# Minibinder swaps against a cyanobacterial beta-lactamase hydrolase-like protein

The target was the beta-lactamase hydrolase-like protein phosphatase-like domain-containing protein from Cyanophyceae, or possibly one domain of it.

Target sequence: MSNSKKVSENLSTGGQVTPEELQQLAQEGFKSVLNLRSPDEAGFLNDEQQQAEEAGLEYANIPLKPSQANQELTELAIEKIENLPKPILIHCAAGARAGGIALIATAVNEGLTYEQITQRASELGINLEQPHLKQFLLDKYITDQAEKA

Starting binder: SSYFLLYLVLNYSEEEVLDLLGGEDKPEVFKMYQNQEDEVADKVEALQQKLAKSKGPAMKAHYEQQIKIYKKAIKKLKRLIARIEAEMKEEAKQ

Predicted complex (target, then binder):
């Protein structure tokens, strides 16, 4: 996957995958795919689950709309990442949602501070100004100083 | 919702919060503390429900940490409320 972005050791992100790319992921040793696109989103591929499973990949879909605030679906996506076999590809249409979710999942798993999250986002070119991430990041910012004492 | 007061409560001592807000109208500050306590109590209840339903160890730890932090904020807000109430009652006797 030449256009995928590795966010952490076992988490890679990207845009929409093709059936051929699903086969390539499996050959590269990937074990699962998390699709963040909504079924009513233009370009959603209804047969992607079947194609992923035919390639030997476990599949999940968390329908996260890019313009809608949704902390609960963000948190469910993080839990799904936690429970899916690794390495995992997380994808959306162009990769922006996937990048944000994968970074937040990494932050939860590794215990990153707010400053570490923003630094990692800058290094990886991940946009954190997505509405579905807003409340999580605000809560993280507010509480980080309380834990340093 | 205002995160400014919550940030102060989480990161400063009770005396420092009282000093920072000491120039403000006491009935207004009392109302600010009460509203903040209610809001944080709602956050804790929501986090407790999420924790009970969570199936991920890392997310469970995240929720537990947030609950712990916000419960400390509630305790501090209750003390700030009691102190400003006592001050207002003492001023009313004069």
């Amino acid at each position: 996957m030449s256009n995928s972005k590795k966010v952490s050791e076992n988490l890679s992100t990207g845009g929409q995958v093709t059936p051929e790319e699903l086969q390539q992921l499996a050959q590269e040793g990937f074990k699962s795919v998390l699709n963040l696109r909504s079924p009513d989103e233009a370009g959603f591929l209804n047969d992607e689950q079947q194609q992923a499973e035919e390639a030997g990949l476990e599949y999940a879909n968390i329908p996260l709309k890019p313009s809608q605030a949704n902390q609960e679906l963000t948190e469910l996506a993080i839990e799904k990442i936690e429970n899916l076999p690794k390495p995992i590809l997380i994808h959306c249409a162009a990769g922006a949602r996937a990048g944000g979710i994968a970074l937040i999942a990494t932050a939860v798993n590794e215990g990153l501070t707010y400053e570490q999250i923003t630094q990692r986002a800058s290094e990886l070119g991940i946009n954190l100004e997505q509405p579905h991430l807003k409340q999580f990041l605000l809560d993280k910012y507010i509480t980080d100083q309380a834990e340093k004492a | 919702s205002s995160y400014f007061l919550l940030y102060l409560v989480l990161n400063y001592s009770e005396e420092e919060v009282l000093d920072l807000l000491g120039g403000e109208d006491k009935p207004e500050v009392f109302k600010m503390y009460q509203n903040q306590e209610d809001e944080v109590a709602d956050k804790v209840e929501a986090l407790q429900q999420k924790l009970a339903k969570s199936k991920g160890p890392a997310m469970k730890a995240h929720y537990e940490q947030q609950i712990k932090i916000y419960k400390k904020a509630i305790k501090k807000l209750k003390r700030l409320i009691a102190r400003i109430e006592a001050e207002m009652k003492e001023e009313a006797k004069q």

All structures and all effects of swaps were predicted by computation rather than measured.

## Q65T and Y70N

Predicted binding by the Q65T/Y70N design resembled that of the parent (the best design so far, here the starting binder). On binder helix 4, Gln65 had hydrogen-bonded to target Glu147, while Tyr70 had bonded to target Asp139 and rested against Thr143. The shorter replacements gave up nearly all of this at no evident cost, which the contacts did not explain. Neither swap was kept.

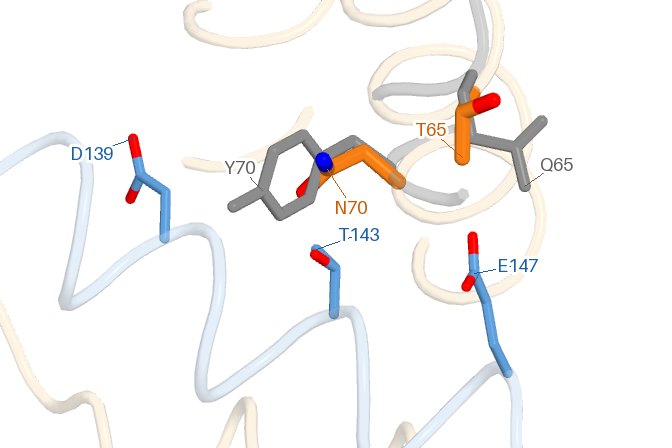
Q65T and Y70N near target Asp139, Thr143 and Glu147, with old side chains gray, new ones orange and target residues blue. These views use one predicted model apiece and draw its polar contacts as dashes; only those that persist from model to model count as bonds in the text.

## Y63H

With Y63H installed, the design was expected to be an inferior binder and was dropped. Tyr63, on binder helix 4, had lain against target Glu75 and hydrogen-bonded to it. Histidine only grazed that glutamate, probably for lack of reach, and binder Ser54 lost its bond to target Glu79.

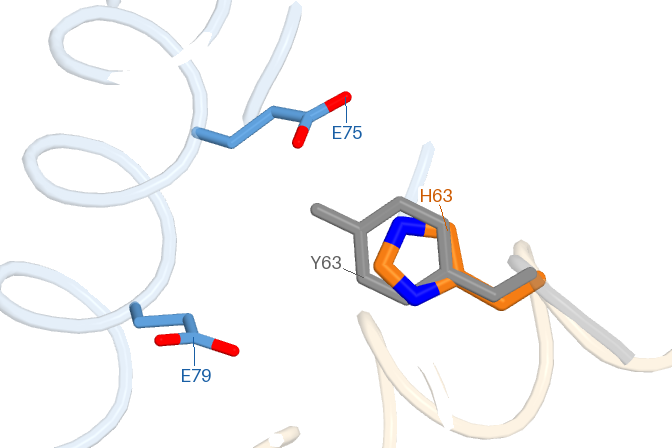
Y63H with target Glu75 and Glu79.

## Y3F and K55F

Y3F with K55F was predicted to be affinity-neutral, so the parent stayed. Removing the hydroxyl from Tyr3, on binder helix 1, ended hydrogen bonds to target Gln135 and Asp139, but the ring still met Leu138 and Ile142 and added Tyr141. In the binder loop before helix 4, Phe55 lay against target Leu76, Glu79 and Asn83, and its backbone bond moved from Asn83 to Glu79. Gains and losses may have cancelled.

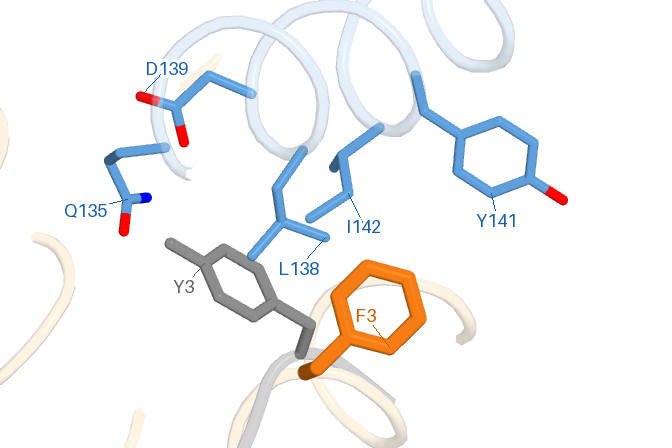
Y3F among target Gln135, Leu138, Asp139, Tyr141 and Ile142.

## L10V

The L10V design was computed to bind more tightly than the parent and replaced it. Leu10, on binder helix 1, had touched target Ile142 and Ala146, whereas valine touched only Ile142. Binder Ile69 now reached Ala146, and binder Asn11 traded contact with target Gln145 for a hydrogen bond to the Ile142 backbone. The smaller hydrophobic side chain may have let its neighbors settle closer to this target helix.

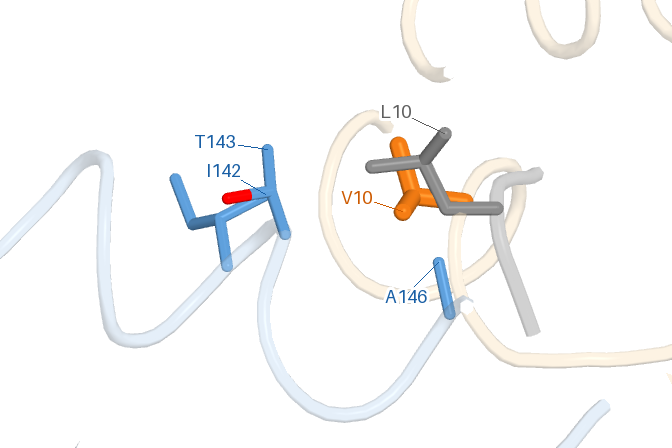
L10V with target Ile142, Thr143 and Ala146.

## Y3L and S54P

When Y3L and S54P were modeled, the complex was destabilized, and both were discarded. Binder Leu3 preserved the contact with target Leu138. In the binder loop, Pro54 could not replace serine's hydrogen bond to target Glu79, and nearby backbone bonds to target Asn83 and Glu82 also vanished. Proline may have distorted the loop, although neither swap was tested alone.

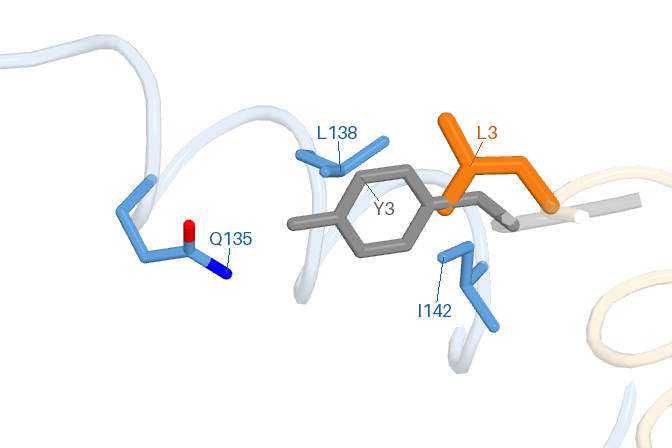
Y3L with target Gln135, Leu138 and Ile142.

## G56A and A61R

Predicted binding by the G56A/A61R design surpassed that of the parent, and both swaps were carried forward. Gly56 in the binder loop had only skimmed the target, while alanine nestled against target Glu79 and Glu82. Binder Tyr63 also gained a hydrogen bond to Glu79. Position 61, on binder helix 4, made no lasting contact before or after. The added methyl may have filled a gap, and arginine may have complemented the acidic surface from a distance, but their contributions could not be separated.

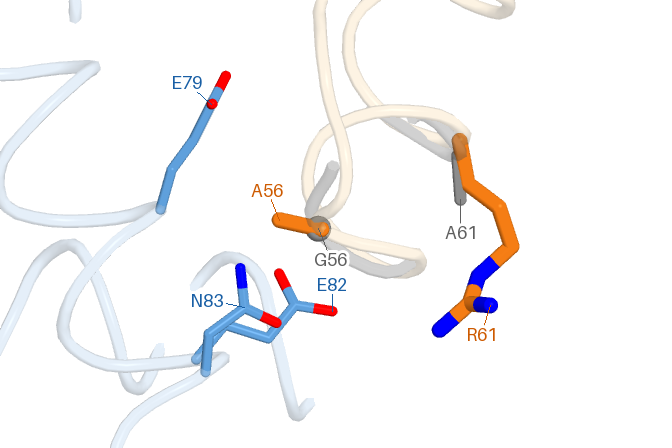
G56A and A61R with target Glu79, Glu82 and Asn83.

## S54R

With S54R installed, the design was predicted to be a poorer binder and was set aside. Arginine turned the loop's hydrogen bond to target Glu79 into a salt bridge, but binder Pro57 and Met59 lost contact with target Glu82 and Glu79, respectively. Its bulk probably disturbed the local fit more than its charge helped.

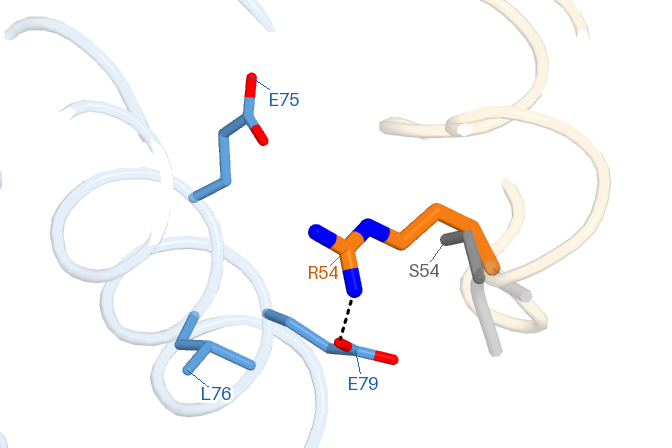
S54R with target Glu75, Leu76 and Glu79.

## N11K

N11K was predicted to be affinity-enhancing, and this design became the parent. On binder helix 1, asparagine's bond to the target Ile142 backbone gave way to lysine lying along target Gln145. Binder Tyr7 shifted from Ile142 to Gln145, and binder Val10 reached target Ala146, although binder Gln65 and Gln66 lost contacts. The long side chain may have seated helix 1 better, with a charge suited to this acidic region.

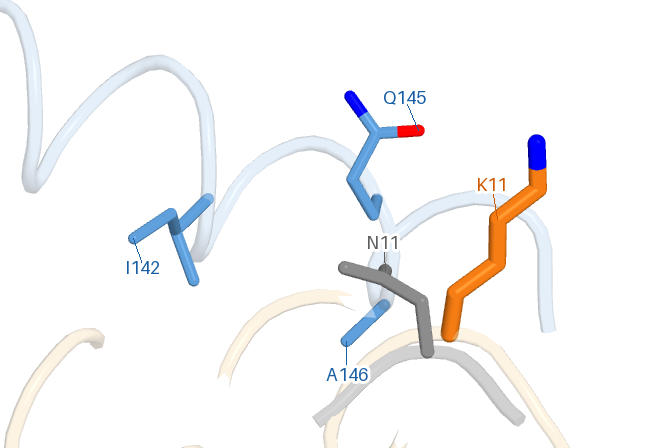
N11K with target Ile142, Gln145 and Ala146.

## A56R

The A56R design was computed to bind far more loosely than the parent and was rejected. Binder Arg56 formed a salt bridge with target Glu82 but lacked alanine's contact with Glu79. The hydrogen bonds from binder Ser54 to Glu79 and from the binder Ala58 backbone to Glu82 both disappeared. As at position 54, a large residue seemed to unseat a closely fitted loop.

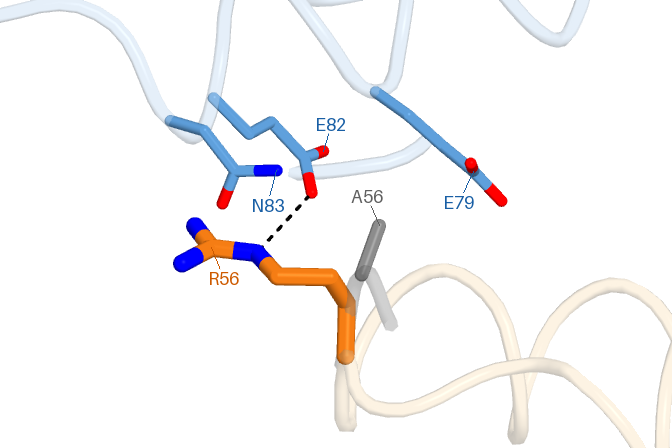
A56R with target Glu79, Glu82 and Asn83.

## Q65N and I69Q

When Q65N and I69Q were modeled, the complex was about as stable as before, and neither was retained. Binder position 65 only brushed target Glu147 with either amide. Binder Gln69 kept isoleucine's contacts with target Thr143 and Ala146 and added a bond to the Glu147 backbone, suggesting that this site tolerated a polar side chain.

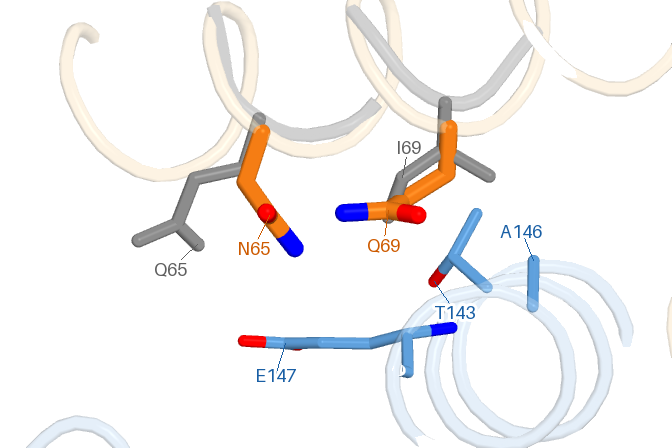
Q65N and I69Q with target Thr143, Ala146 and Glu147.

## S54D

Predicted binding by the S54D design trailed that of the parent, so serine stayed. Binder Asp54 lost the hydrogen bond to target Glu79, and binder Ala56, Ala58 and Met59 each lost a contact too. Replacing a hydrogen-bond donor with a carboxylate probably repelled the glutamate.

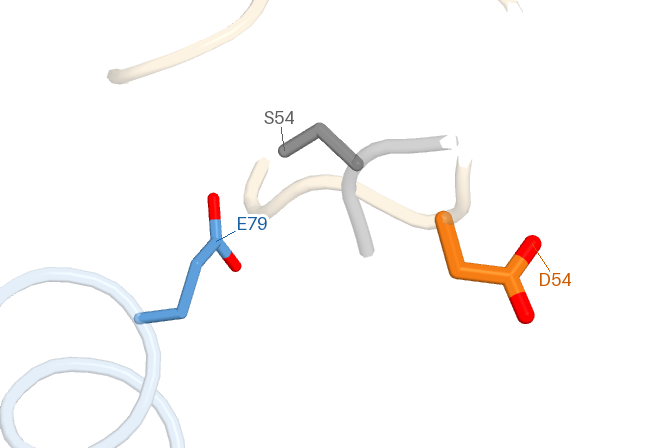
S54D with target Glu79.

## Y70N

With Y70N installed alone, the design was expected to be a weaker binder and was not kept. Binder Asn70 lost both the bond to target Asp139 and the ring's contact with Thr143, presumably because it was too short. The same swap had been tolerated alongside Q65T in the starting binder, so its cost apparently depended on the surrounding sequence.

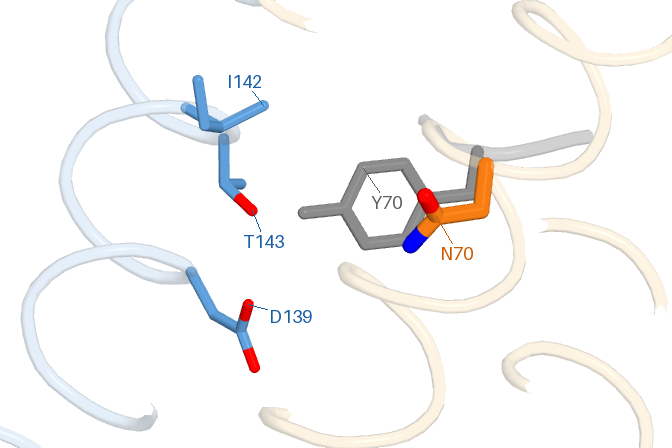
Y70N with target Asp139, Ile142 and Thr143.

## Q66Y

Q66Y was predicted to leave affinity about the same, and the parent stood. On binder helix 4, Gln66 had made only glancing contact, while tyrosine pressed against target Asp139 and Thr143 and hydrogen-bonded to the latter. Binder Tyr70 lost its bond to Asp139, which may have offset the gain.

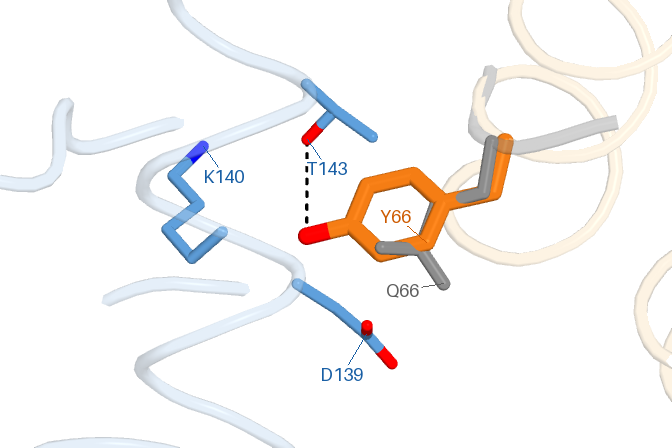
Q66Y with target Asp139, Lys140 and Thr143.

## Y3F

The Y3F design was computed to bind on par with the parent and was not adopted. Binder Phe3 stayed against target Leu138 and Ile142, though no longer Tyr141. Tyrosine had made no hydrogen bond to the target in this parent, so its hydroxyl appeared dispensable.

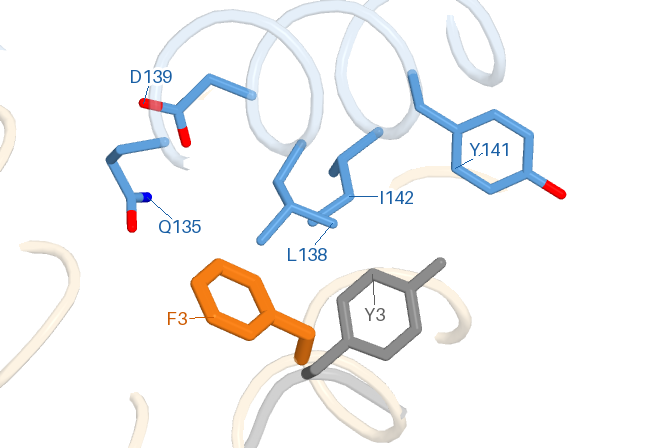
Y3F with target Gln135, Leu138, Asp139, Tyr141 and Ile142.

## L6I

When L6I was modeled, the stability of the complex was essentially unaffected, and leucine remained. Both isomers, on binder helix 1, rested on target Ile142, suggesting that hydrophobic character mattered more here than branching.

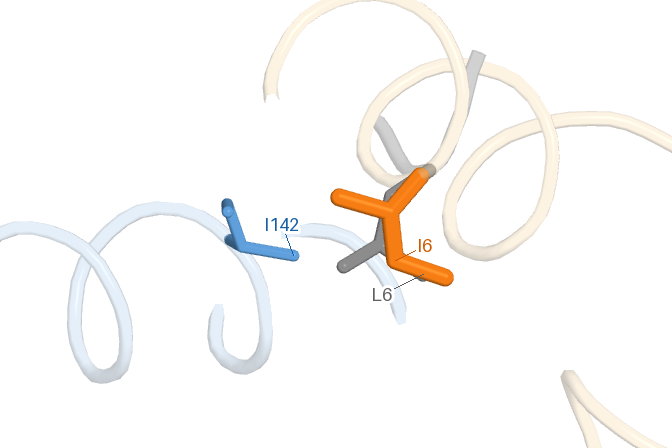
L6I with target Ile142.

## A58G and Y70Q

Predicted binding by the A58G/Y70Q design fell far behind that of the parent, and both swaps were dropped. Near the start of binder helix 4, Gly58 kept the backbone bond to target Glu82 but had no methyl to meet Val108. Binder Gln70 lost tyrosine's hold on target Asp139 and Thr143, and binder Tyr63 lost its bond to target Glu79. Loosening two separate points on the helix may explain the large drop, though neither swap's share was isolated.

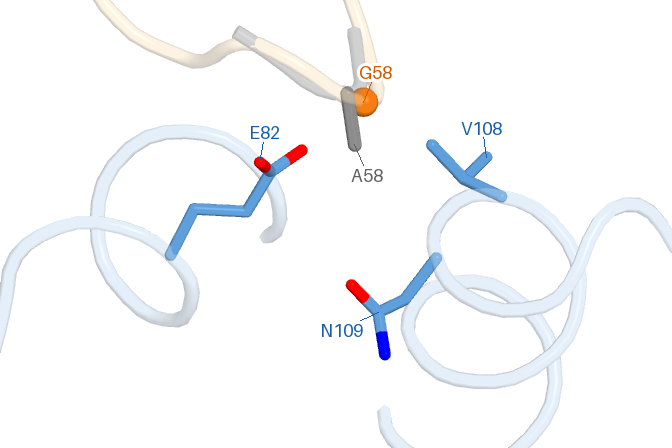
A58G with target Glu82, Val108 and Asn109.

## The resulting binder

The best design carried L10V, N11K, G56A and A61R. It was predicted to bind far better than the starting binder, with a confidently modeled interface.

Final sequence: SSYFLLYLVVKYSEEEVLDLLGGEDKPEVFKMYQNQEDEVADKVEALQQKLAKSKAPAMKRHYEQQIKIYKKAIKKLKRLIARIEAEMKEEAKQ

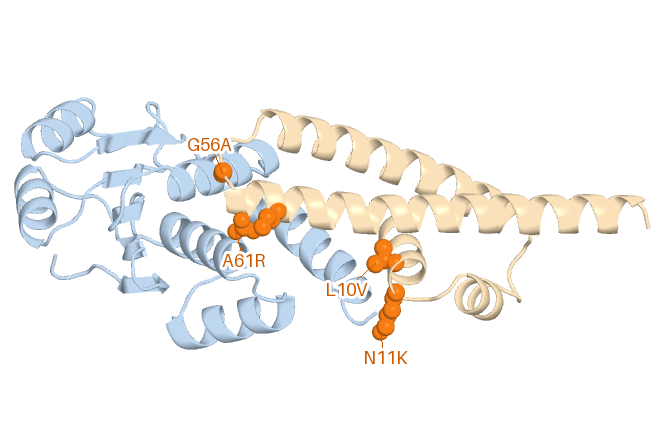
The final complex, with the target pale blue, the binder pale orange and side chains differing from the start as orange spheres.

## What the predictions favored

At the target's acidic helix (Glu75, Glu79 and Glu82), the predictions favored a close fit by small binder residues: a hydrogen-bond donor at Ser54 and alanines at 56 and 58. The backbones of binder Ala58 and Met59 bonded to target Glu82 while their side chains met Val108. Binder Lys50 paired with target Glu75, the long donor Tyr63 reached target Glu79, and binder His62 rested on target Phe136. Binder Arg61 accompanied Ala56 without a demonstrated role of its own.

Along target Leu138 to Ala146, the predictions favored a binder with an aromatic ring at 3, leucine or isoleucine at 6, valine over leucine at 10 and lysine over asparagine at 11. Binder Lys43 and Tyr70 held target Asp139, while binder positions 65, 66 and 69 tolerated the swaps tried.

The changes to avoid, by these predictions, were arginine at 54 or 56 despite the new salt bridges, aspartate at 54, histidine at 63 and, in the improved binder, a shorter amide in place of Tyr70. Proline at 54 and glycine at 58 were also suspect, although each was tried only with a second swap.